Researcher: The target is a DUF4180 domain-containing protein from Leptospira. Its site places exposed aromatic rings beside amides and charges of both signs, so a binder has to cover greasy surface while accommodating the polar groups around it. The starting design is a 69-residue minibinder.

Target sequence: MIFEELDSEKGPISFLKEDDYIIQDKDSFFDLIYSASSDTIAVHSSHFPEHFFDLKTGFAGEIFQKITNYQKRFIVLGDYSNIPSKSFKDLIYETNKNGKVIFVETLAEAIRLLK

Starting binder: MFEGLSKEEKKKRYLQFVDVVQESGDPELLEELRATYQEHGDNAEDAIRDFVQFNPGKLSEEIREFLEQ

Structure prediction before any mutation:
């Protein structure tokens, strides 16, 4: 699995650079976490399937629980400017405020929010 | 325990153990594992050893079976 390893003021970040990797389920998420060298992992939103963004499936909740259990931080880079779902907007607001799972457009903004 | 495992294999085994403890359905026990791990930094061997030593009456059959691997 291909990562770019970055230093930041908030610690090292493993940025996933394997464009065709899809986090399809909890097993593929485990493999991503295991393969990353850093406790902070960054991916593009395109690495998640559409059912991650449909909160009724429960998949995002499972991933968040695993991140907490594994004591990691996680960054999902994407375009969140035109989200039609109020529930997903509320989720992003709360997770960004918590600073452990962050949904933003740029890595620089994510680093500012990391706790 | 972790005899013969590389550093990466020990990391993987710790993450698998976290999942086993979560599946046991005891959130306080999971919190104790996390706290114990933080006290030992990234030393999974010491963390699991102390966790087991300090929680002997709380380990499910699934947890004990995992530890025996």
């Amino acid at each position: 699995m291909i990562f770019e390893e970055l230093d930041s003021e908030k610690g090292p970040i493993s940025f996933l650079k394997e464009d065709d990797y899809i986090i399809q389920d909890k097993d593929s998420f485990f493999d991503l976490i295991y393969s990353a060298s850093s406790d902070t992992i960054a991916v593009h939103s395109s690495h998640f399937p559409e059912h991650f963004f449909d909160l009724k499936t429960g998949f995002a909740g499972e991933i968040f629980q695993k991140i907490t259990n594994y004591q990691k931080r996680f960054i999902v880079l994407g375009d969140y400017s035109n989200i039609p779902s109020k529930s997903f907007k509320d989720l992003i607001y709360e997770t960004n405020k918590n600073g452990k799972v962050i949904f933003v457009e740029t890595l620089a903004e994510a680093i500012r929010l990391l706790k | 325990m972790f005899e013969g495992l590389s550093k990466e294999e020990k990391k993987k085994r710790y993450l698998q153990f976290v999942d086993v403890v979560q599946e046991s359905g005891d959130p306080e026990l999971l919190e104790e594992l996390r706290a114990t791990y933080q006290e030992h930094g990234d030393n999974a061997e010491d963390a699991i050893r102390d966790f087991v030593q300090f929680n002997p009456g709380k380990l499910s059959e699934e947890i004990r079976e995992f530890l025996e691997q």

Modeller: Every structure and binding outcome here is a computer prediction about the interface, with nothing measured. Each mutant is built on the best design so far, called the reference, and compared with it. Edits are always in the binder.

Researcher: What happens with K12->E and Q22->G, both in helix 1?

Modeller: K12 lies against target F30 and Y34, while Q22 only grazes target Q65, K66 and N69. The pair is computed to be strongly unfavorable. No reliable binding pose emerges. Reversing a charge beside the rings could hurt, as could a helix-loosening glycine, but the two effects are not separated.

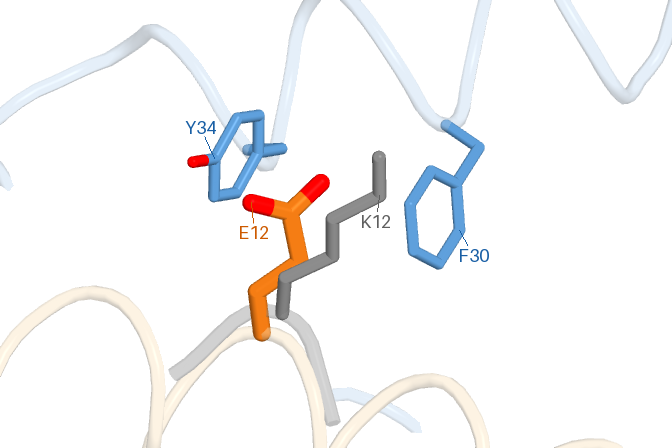
K12->E near target F30 and Y34, overlaid on the earlier design's pose, with the old side chain gray, the new one orange and target residues blue. Each close-up shows one of several predicted models, with close polar atoms joined by dashes; the text counts only contacts that most of the models share.

Researcher: And E8->K with Q22->E?

Modeller: E8, also in helix 1, just brushes target Y34, and Q22 is similarly marginal. This mutant is computed to be favorable and becomes the reference. K8 rests on target Y34, while E22 forms a salt bridge with target K66 and a hydrogen bond with target N69. Both positions go from glancing to definite contact, so either could supply the gain.

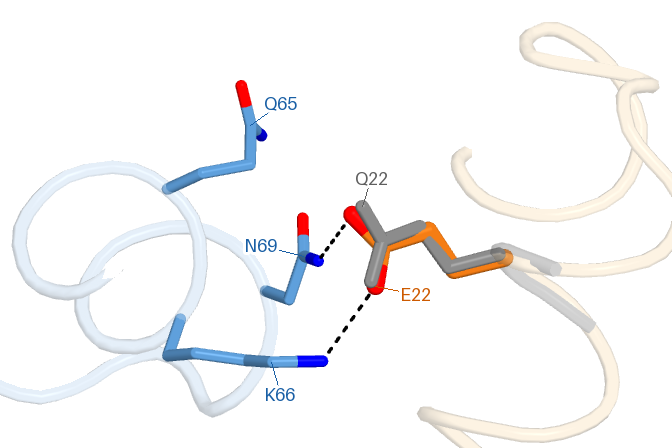
Q22->E beside target Q65, K66 and N69.

Researcher: How does L15->V with D19->I fare?

Modeller: In helix 1, L15 sits against target F30 and Y70. D19 makes a salt bridge to target K66, and both touches and hydrogen-bonds target Y70. The computed effect is strongly unfavorable, and the binder cannot be placed with confidence. Valine has less reach than leucine, and isoleucine cannot make aspartate's polar bonds; either may be responsible.

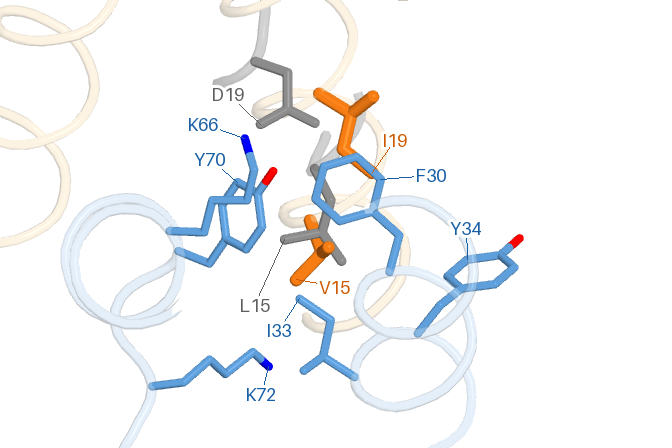
L15->V and D19->I with target F30, Y34, K66 and Y70.

Researcher: What about D19->E and Y37->D?

Modeller: D19 holds target K66 and Y70, whereas Y37 in helix 2 scarcely reaches target Q71. Together the edits are computed to be highly unfavorable, leaving no dependable pose. Glutamate keeps the charge, but its extra carbon might misplace the carboxylate. Losing the tyrosine could also disturb the binder itself.

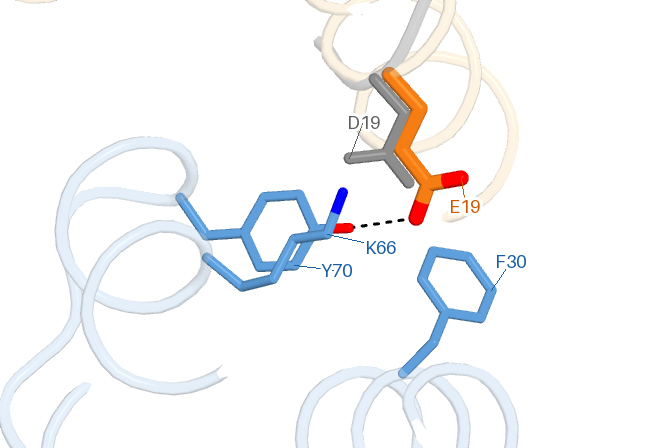
D19->E near target F30, K66 and Y70.

Researcher: Suppose the only edit is K12->L.

Modeller: That replaces the lysine lying across target F30 and Y34. It is computed to be strongly unfavorable, with no trustworthy complex to inspect. Hydrophobicity alone apparently does not suffice here; the site may prefer lysine's long, unbranched chain or its positive charge.

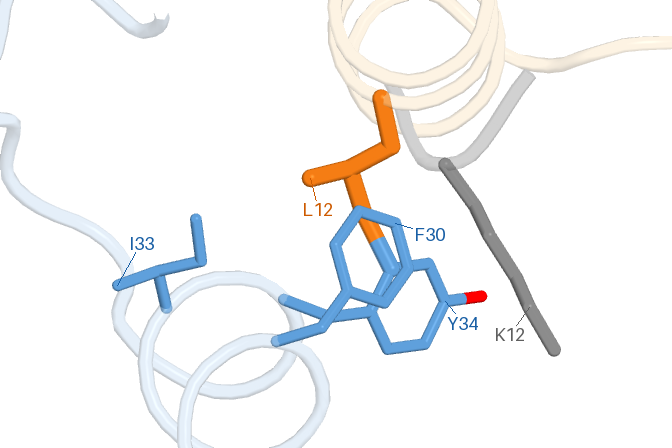
K12->L beside target F30, I33 and Y34.

Researcher: What does D42->K do?

Modeller: D42 sits in a binder loop, close to the like charge of target D39. The swap is computed to be favorable and is carried forward. K42 forms a salt bridge with that aspartate, so the gain probably comes from turning repulsion into attraction.

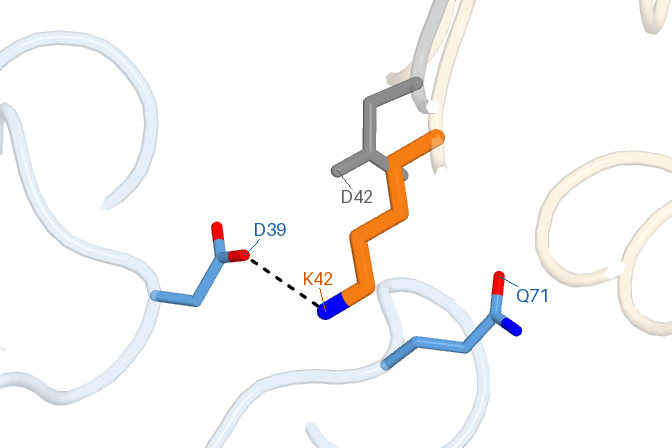
D42->K near target D39 and Q71.

Researcher: And Q38->E together with K42->R?

Modeller: Q38 in helix 2 only skims target Q71, and K42 pairs with target D39. The prediction is favorable, so both edits join the reference. E38 hydrogen-bonds target Q71. R42 keeps the salt bridge, lies against both target residues and hydrogen-bonds the Q71 backbone. Arginine's broad guanidinium group can serve several partners at once, though the credit may belong to either edit.

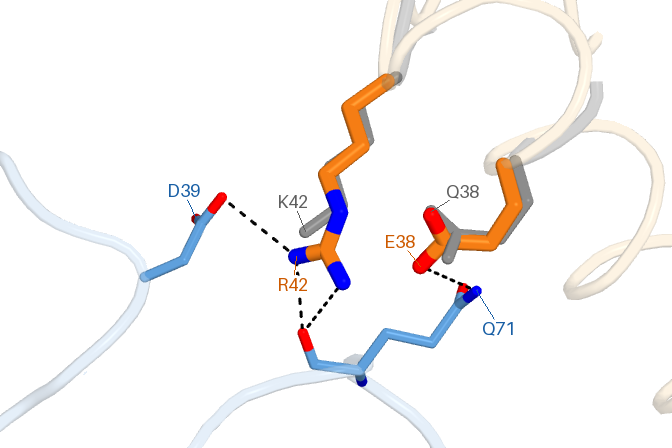
K42->R and Q38->E with target D39 and Q71.

Researcher: Back in helix 1, how does V18->M compare?

Modeller: V18 nestles against target N69 and Y70. Methionine there is computed to be highly unfavorable, and no convincing pose remains. The longer side chain may not fit a space suited to compact valine.

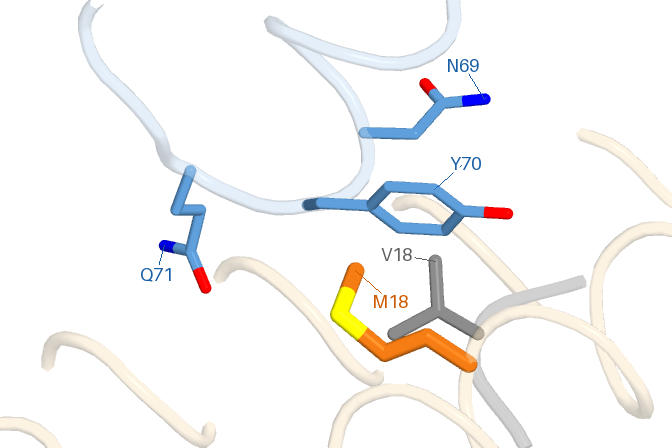
V18->M beside target N69, Y70 and Q71.

Researcher: What comes of K8->E with R34->E?

Modeller: K8 rests on target Y34. The binder's R34, in helix 2, contacts target T68, N69 and Q71, hydrogen-bonding N69 and, through its own backbone, Q71. The mutant is computed to be strongly unfavorable. E8 hardly reaches the tyrosine, which binder L15 now touches. E34 keeps the backbone bond but loses target T68 and the hydrogen bond to N69. Either position's losses, or the added negative charge, could account for it.

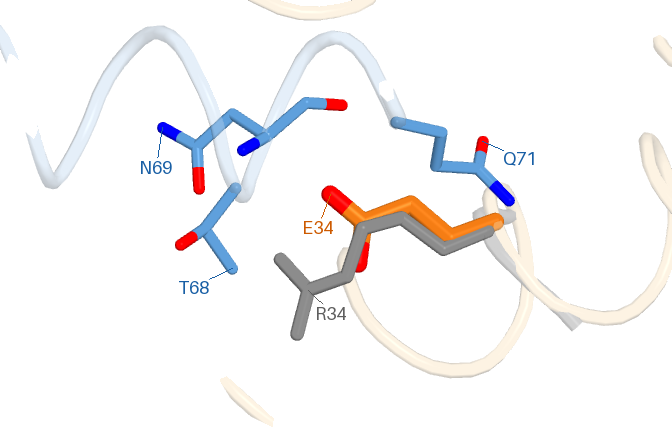
R34->E near target T68, N69 and Q71.

Researcher: What is predicted for R42->E?

Modeller: R42 bridges to target D39 and bonds to the backbone of target Q71. Reversing its charge is computed to be unfavorable. Both bonds disappear, and E42 puts an acid next to D39 again, presumably restoring the repulsion.

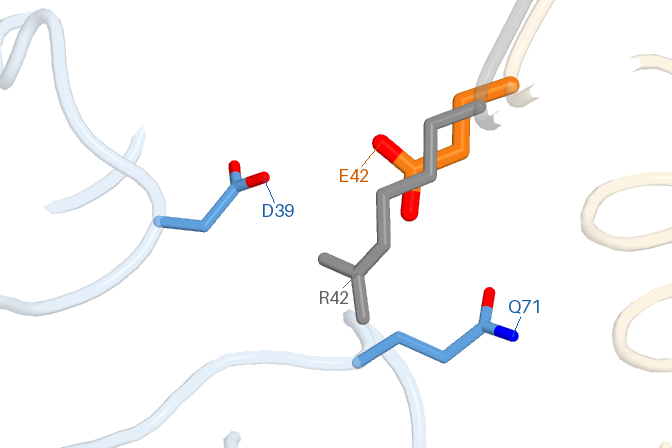
R42->E beside target D39 and Q71.

Researcher: And R42->L?

Modeller: The same arginine links to target D39 and Q71 are at stake, and the computed result is unfavorable. L42 makes only fleeting contact with D39. Since leucine is uncharged, this suggests that arginine contributes something beyond avoiding repulsion.

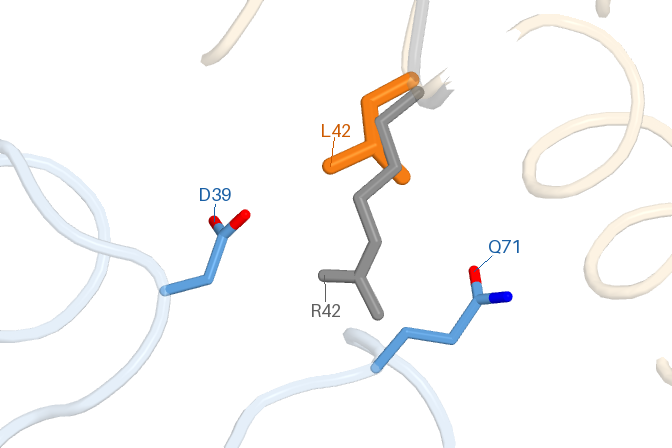
R42->L beside target D39 and Q71.

Researcher: How about L15->F?

Modeller: L15 lies against the rings of target F30 and Y70. Phenylalanine is computed to be strongly unfavorable. It touches both rings and also reaches target I33 and K72, while binder Q16 loses contact with F30. The bulkier group may keep the helix from seating properly, so touching more residues need not mean fitting better.

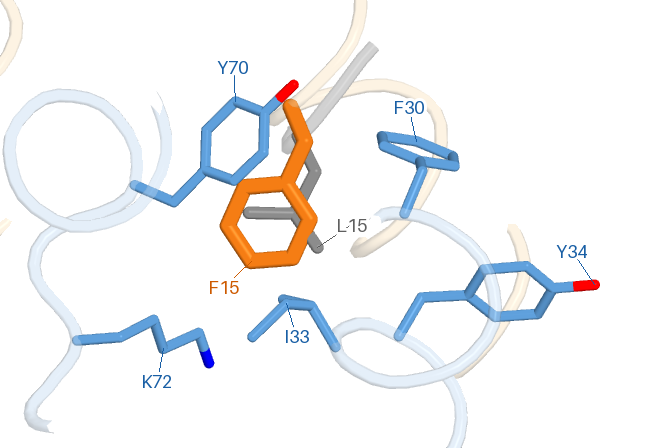
L15->F among target F30, I33, Y34, Y70 and K72.

Researcher: What does R34->Q change?

Modeller: R34 spans target T68, N69 and Q71, with hydrogen bonds to the latter two. Glutamine is computed to be favorable, and this mutant becomes the reference. Q34 hydrogen-bonds the backbone of target N69 and keeps its packing and backbone bond with Q71. Meanwhile, binder E22 loses its bonds to target K66 and N69, and R42 no longer leans on Q71. A shorter, neutral amide may suit this stretch of backbone, but the contacts do not fully explain the gain.

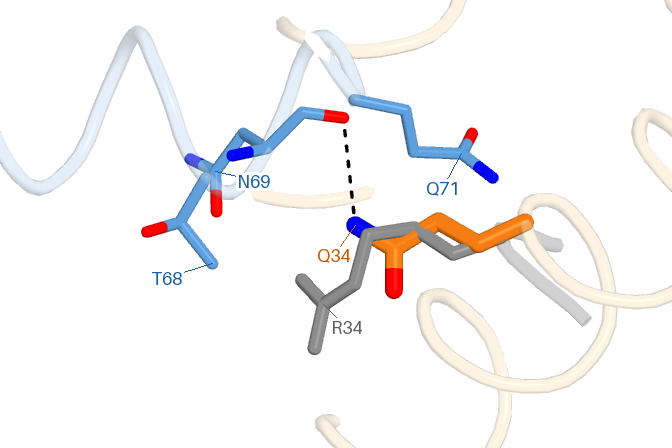
R34->Q near target T68, N69 and Q71.

Researcher: And V18->S?

Modeller: V18 supplies nonpolar contact with target N69 and Y70. The computed outcome is highly unfavorable. Serine scarcely meets either residue, although binder Y14 gains a hydrogen bond to target Q71 and E22 recovers its bonds. Taken with the methionine mutant, this suggests a need for a nonpolar group of about valine's size.

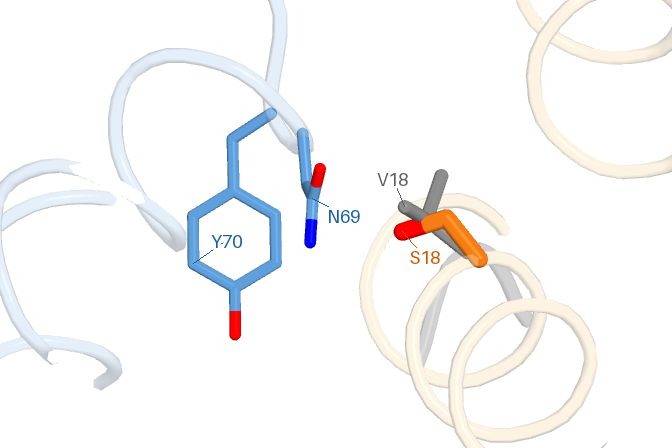
V18->S beside target N69 and Y70.

Researcher: What if E22->G is combined with R42->E?

Modeller: In this reference E22 only grazes target N69, while R42 bonds to target D39 and the Q71 backbone. The combination is computed to be strongly unfavorable. G22 has no lasting contact, E42 faces the like charge of D39, and binder L30 comes to rest on N69. Repulsion probably contributes. Glycine may add a cost by weakening the helix, though the milder result for R42->E alone comes from a different reference.

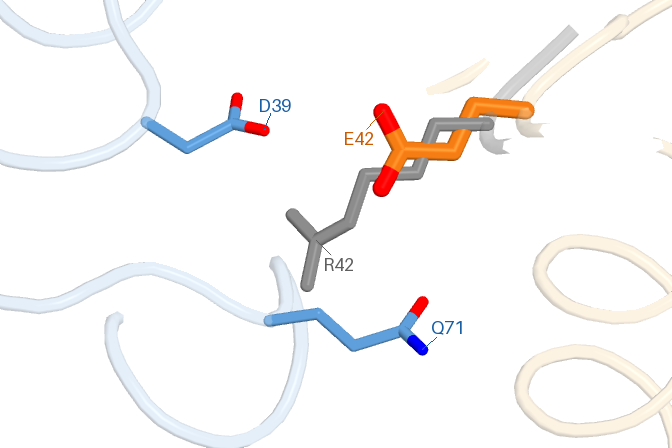
R42->E with target D39 and Q71.

Researcher: How do Q16->K and R42->S fare?

Modeller: Q16 in helix 1 lies on target F30, and R42 engages target D39 and Q71. This pair is computed to be unfavorable. K16 still contacts the ring, but S42 hardly reaches D39. The lost arginine bonds are the likelier cause, in line with R42->L, though a cost from K16 is not excluded.

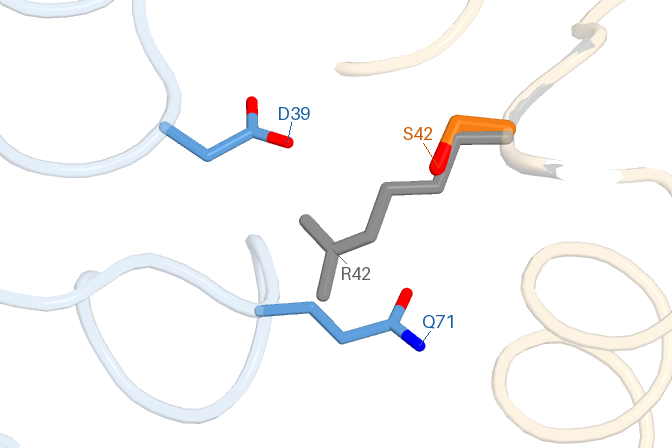
R42->S near target D39 and Q71.

Researcher: What about K12->E by itself?

Modeller: K12 still lies across target F30 and Y34. The reversal is computed to be strongly unfavorable. E12 touches the same rings, so the contacts alone give no explanation. Aromatic faces generally attract cations and disfavor anions, and a need for positive charge would fit the leucine mutant too.

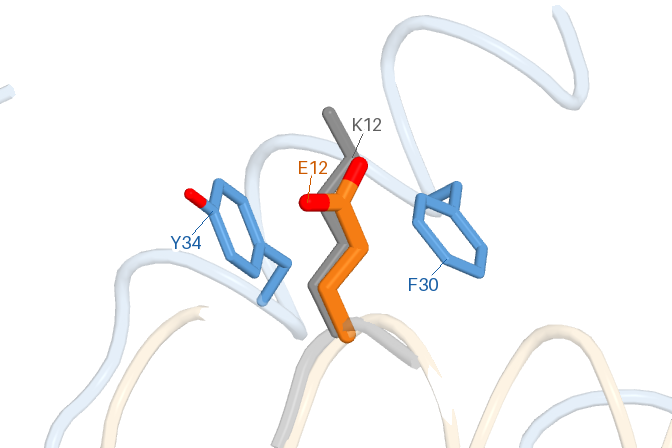
K12->E against target F30 and Y34.

Researcher: And D19->N with E22->R?

Modeller: D19 bonds to target K66 and Y70, and E22 just brushes target N69. The prediction is highly unfavorable, with no reliable pose. Asparagine cannot form the salt bridge, and arginine could bring positive charge near K66, so either edit might be at fault.

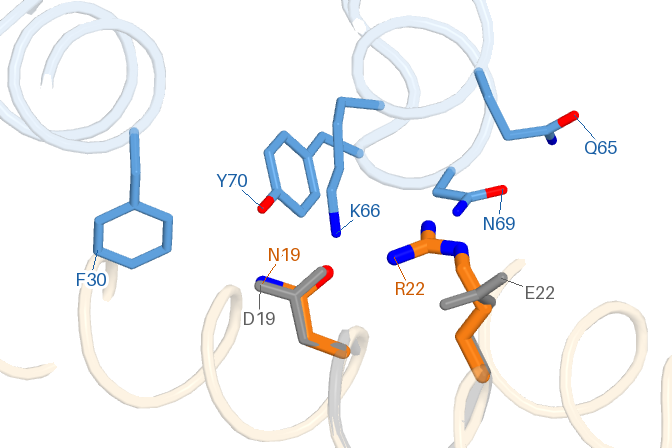
D19->N and E22->R overlaid on the earlier design's pose, near target Q65, K66, N69 and Y70.

Researcher: What happens with K11->G?

Modeller: K11 in helix 1 touches target Y34 and hydrogen-bonds the backbone of target A36, but sits near the like charge of target K72. The edit is computed to be roughly neutral, and the reference keeps K11. Glycine makes no persistent contact. Relief from repulsion may offset the lost interactions, or they may simply contribute little.

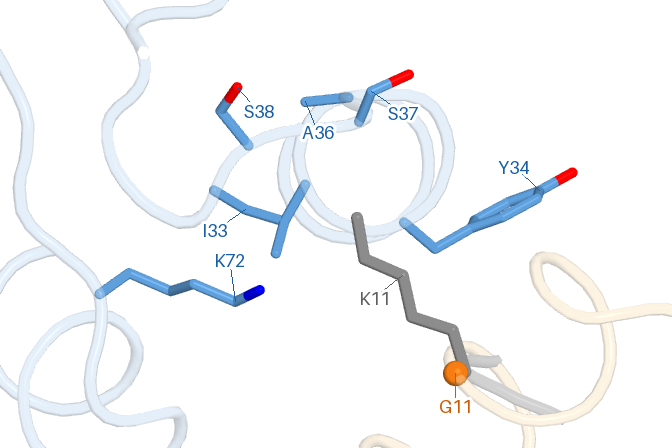
K11->G near target Y34, A36 and K72.

Researcher: Which design ranks best overall?

Modeller: The one carrying E8->K, Q22->E, R34->Q, Q38->E and D42->R. Its predicted binding is far more favorable than the starting design's, and its interface is modelled with confidence.

Its sequence: MFEGLSKKEKKKRYLQFVDVVEESGDPELLEELQATYEEHGRNAEDAIRDFVQFNPGKLSEEIREFLEQ

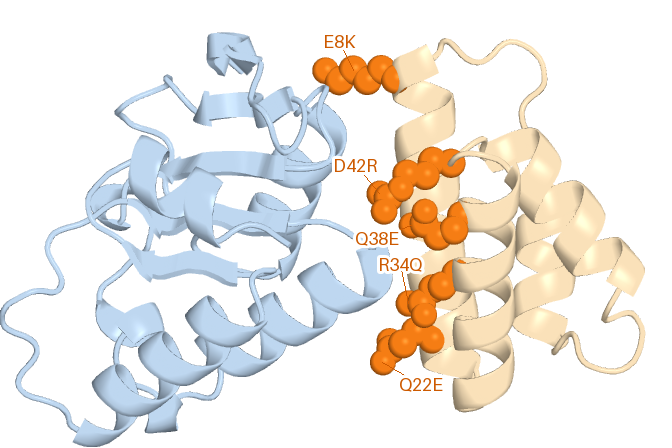
The whole final complex, with the target pale blue, the binder pale orange and side chains that differ from the start as orange spheres.

Researcher: So what does this target want from a binder?

Modeller: The predictions favor a closely fitted helix 1 over target F30, Y34 and Y70, with lysine at binder position 12, leucine at 15 and valine at 18. Aspartate at 19, facing target K66 and Y70, also appears important, although it is only ever changed alongside another residue. K8 and Q16 add contact with the rings, while K11 seems dispensable.

Toward target N69, Q71 and D39, they favor glutamine at binder position 34 and a positive residue at 42, with the best design pairing arginine there with glutamate at 38. They argue against acids or leucine at 12 and 42, an aromatic ring at 15, and either a longer side chain or a small polar one at 18.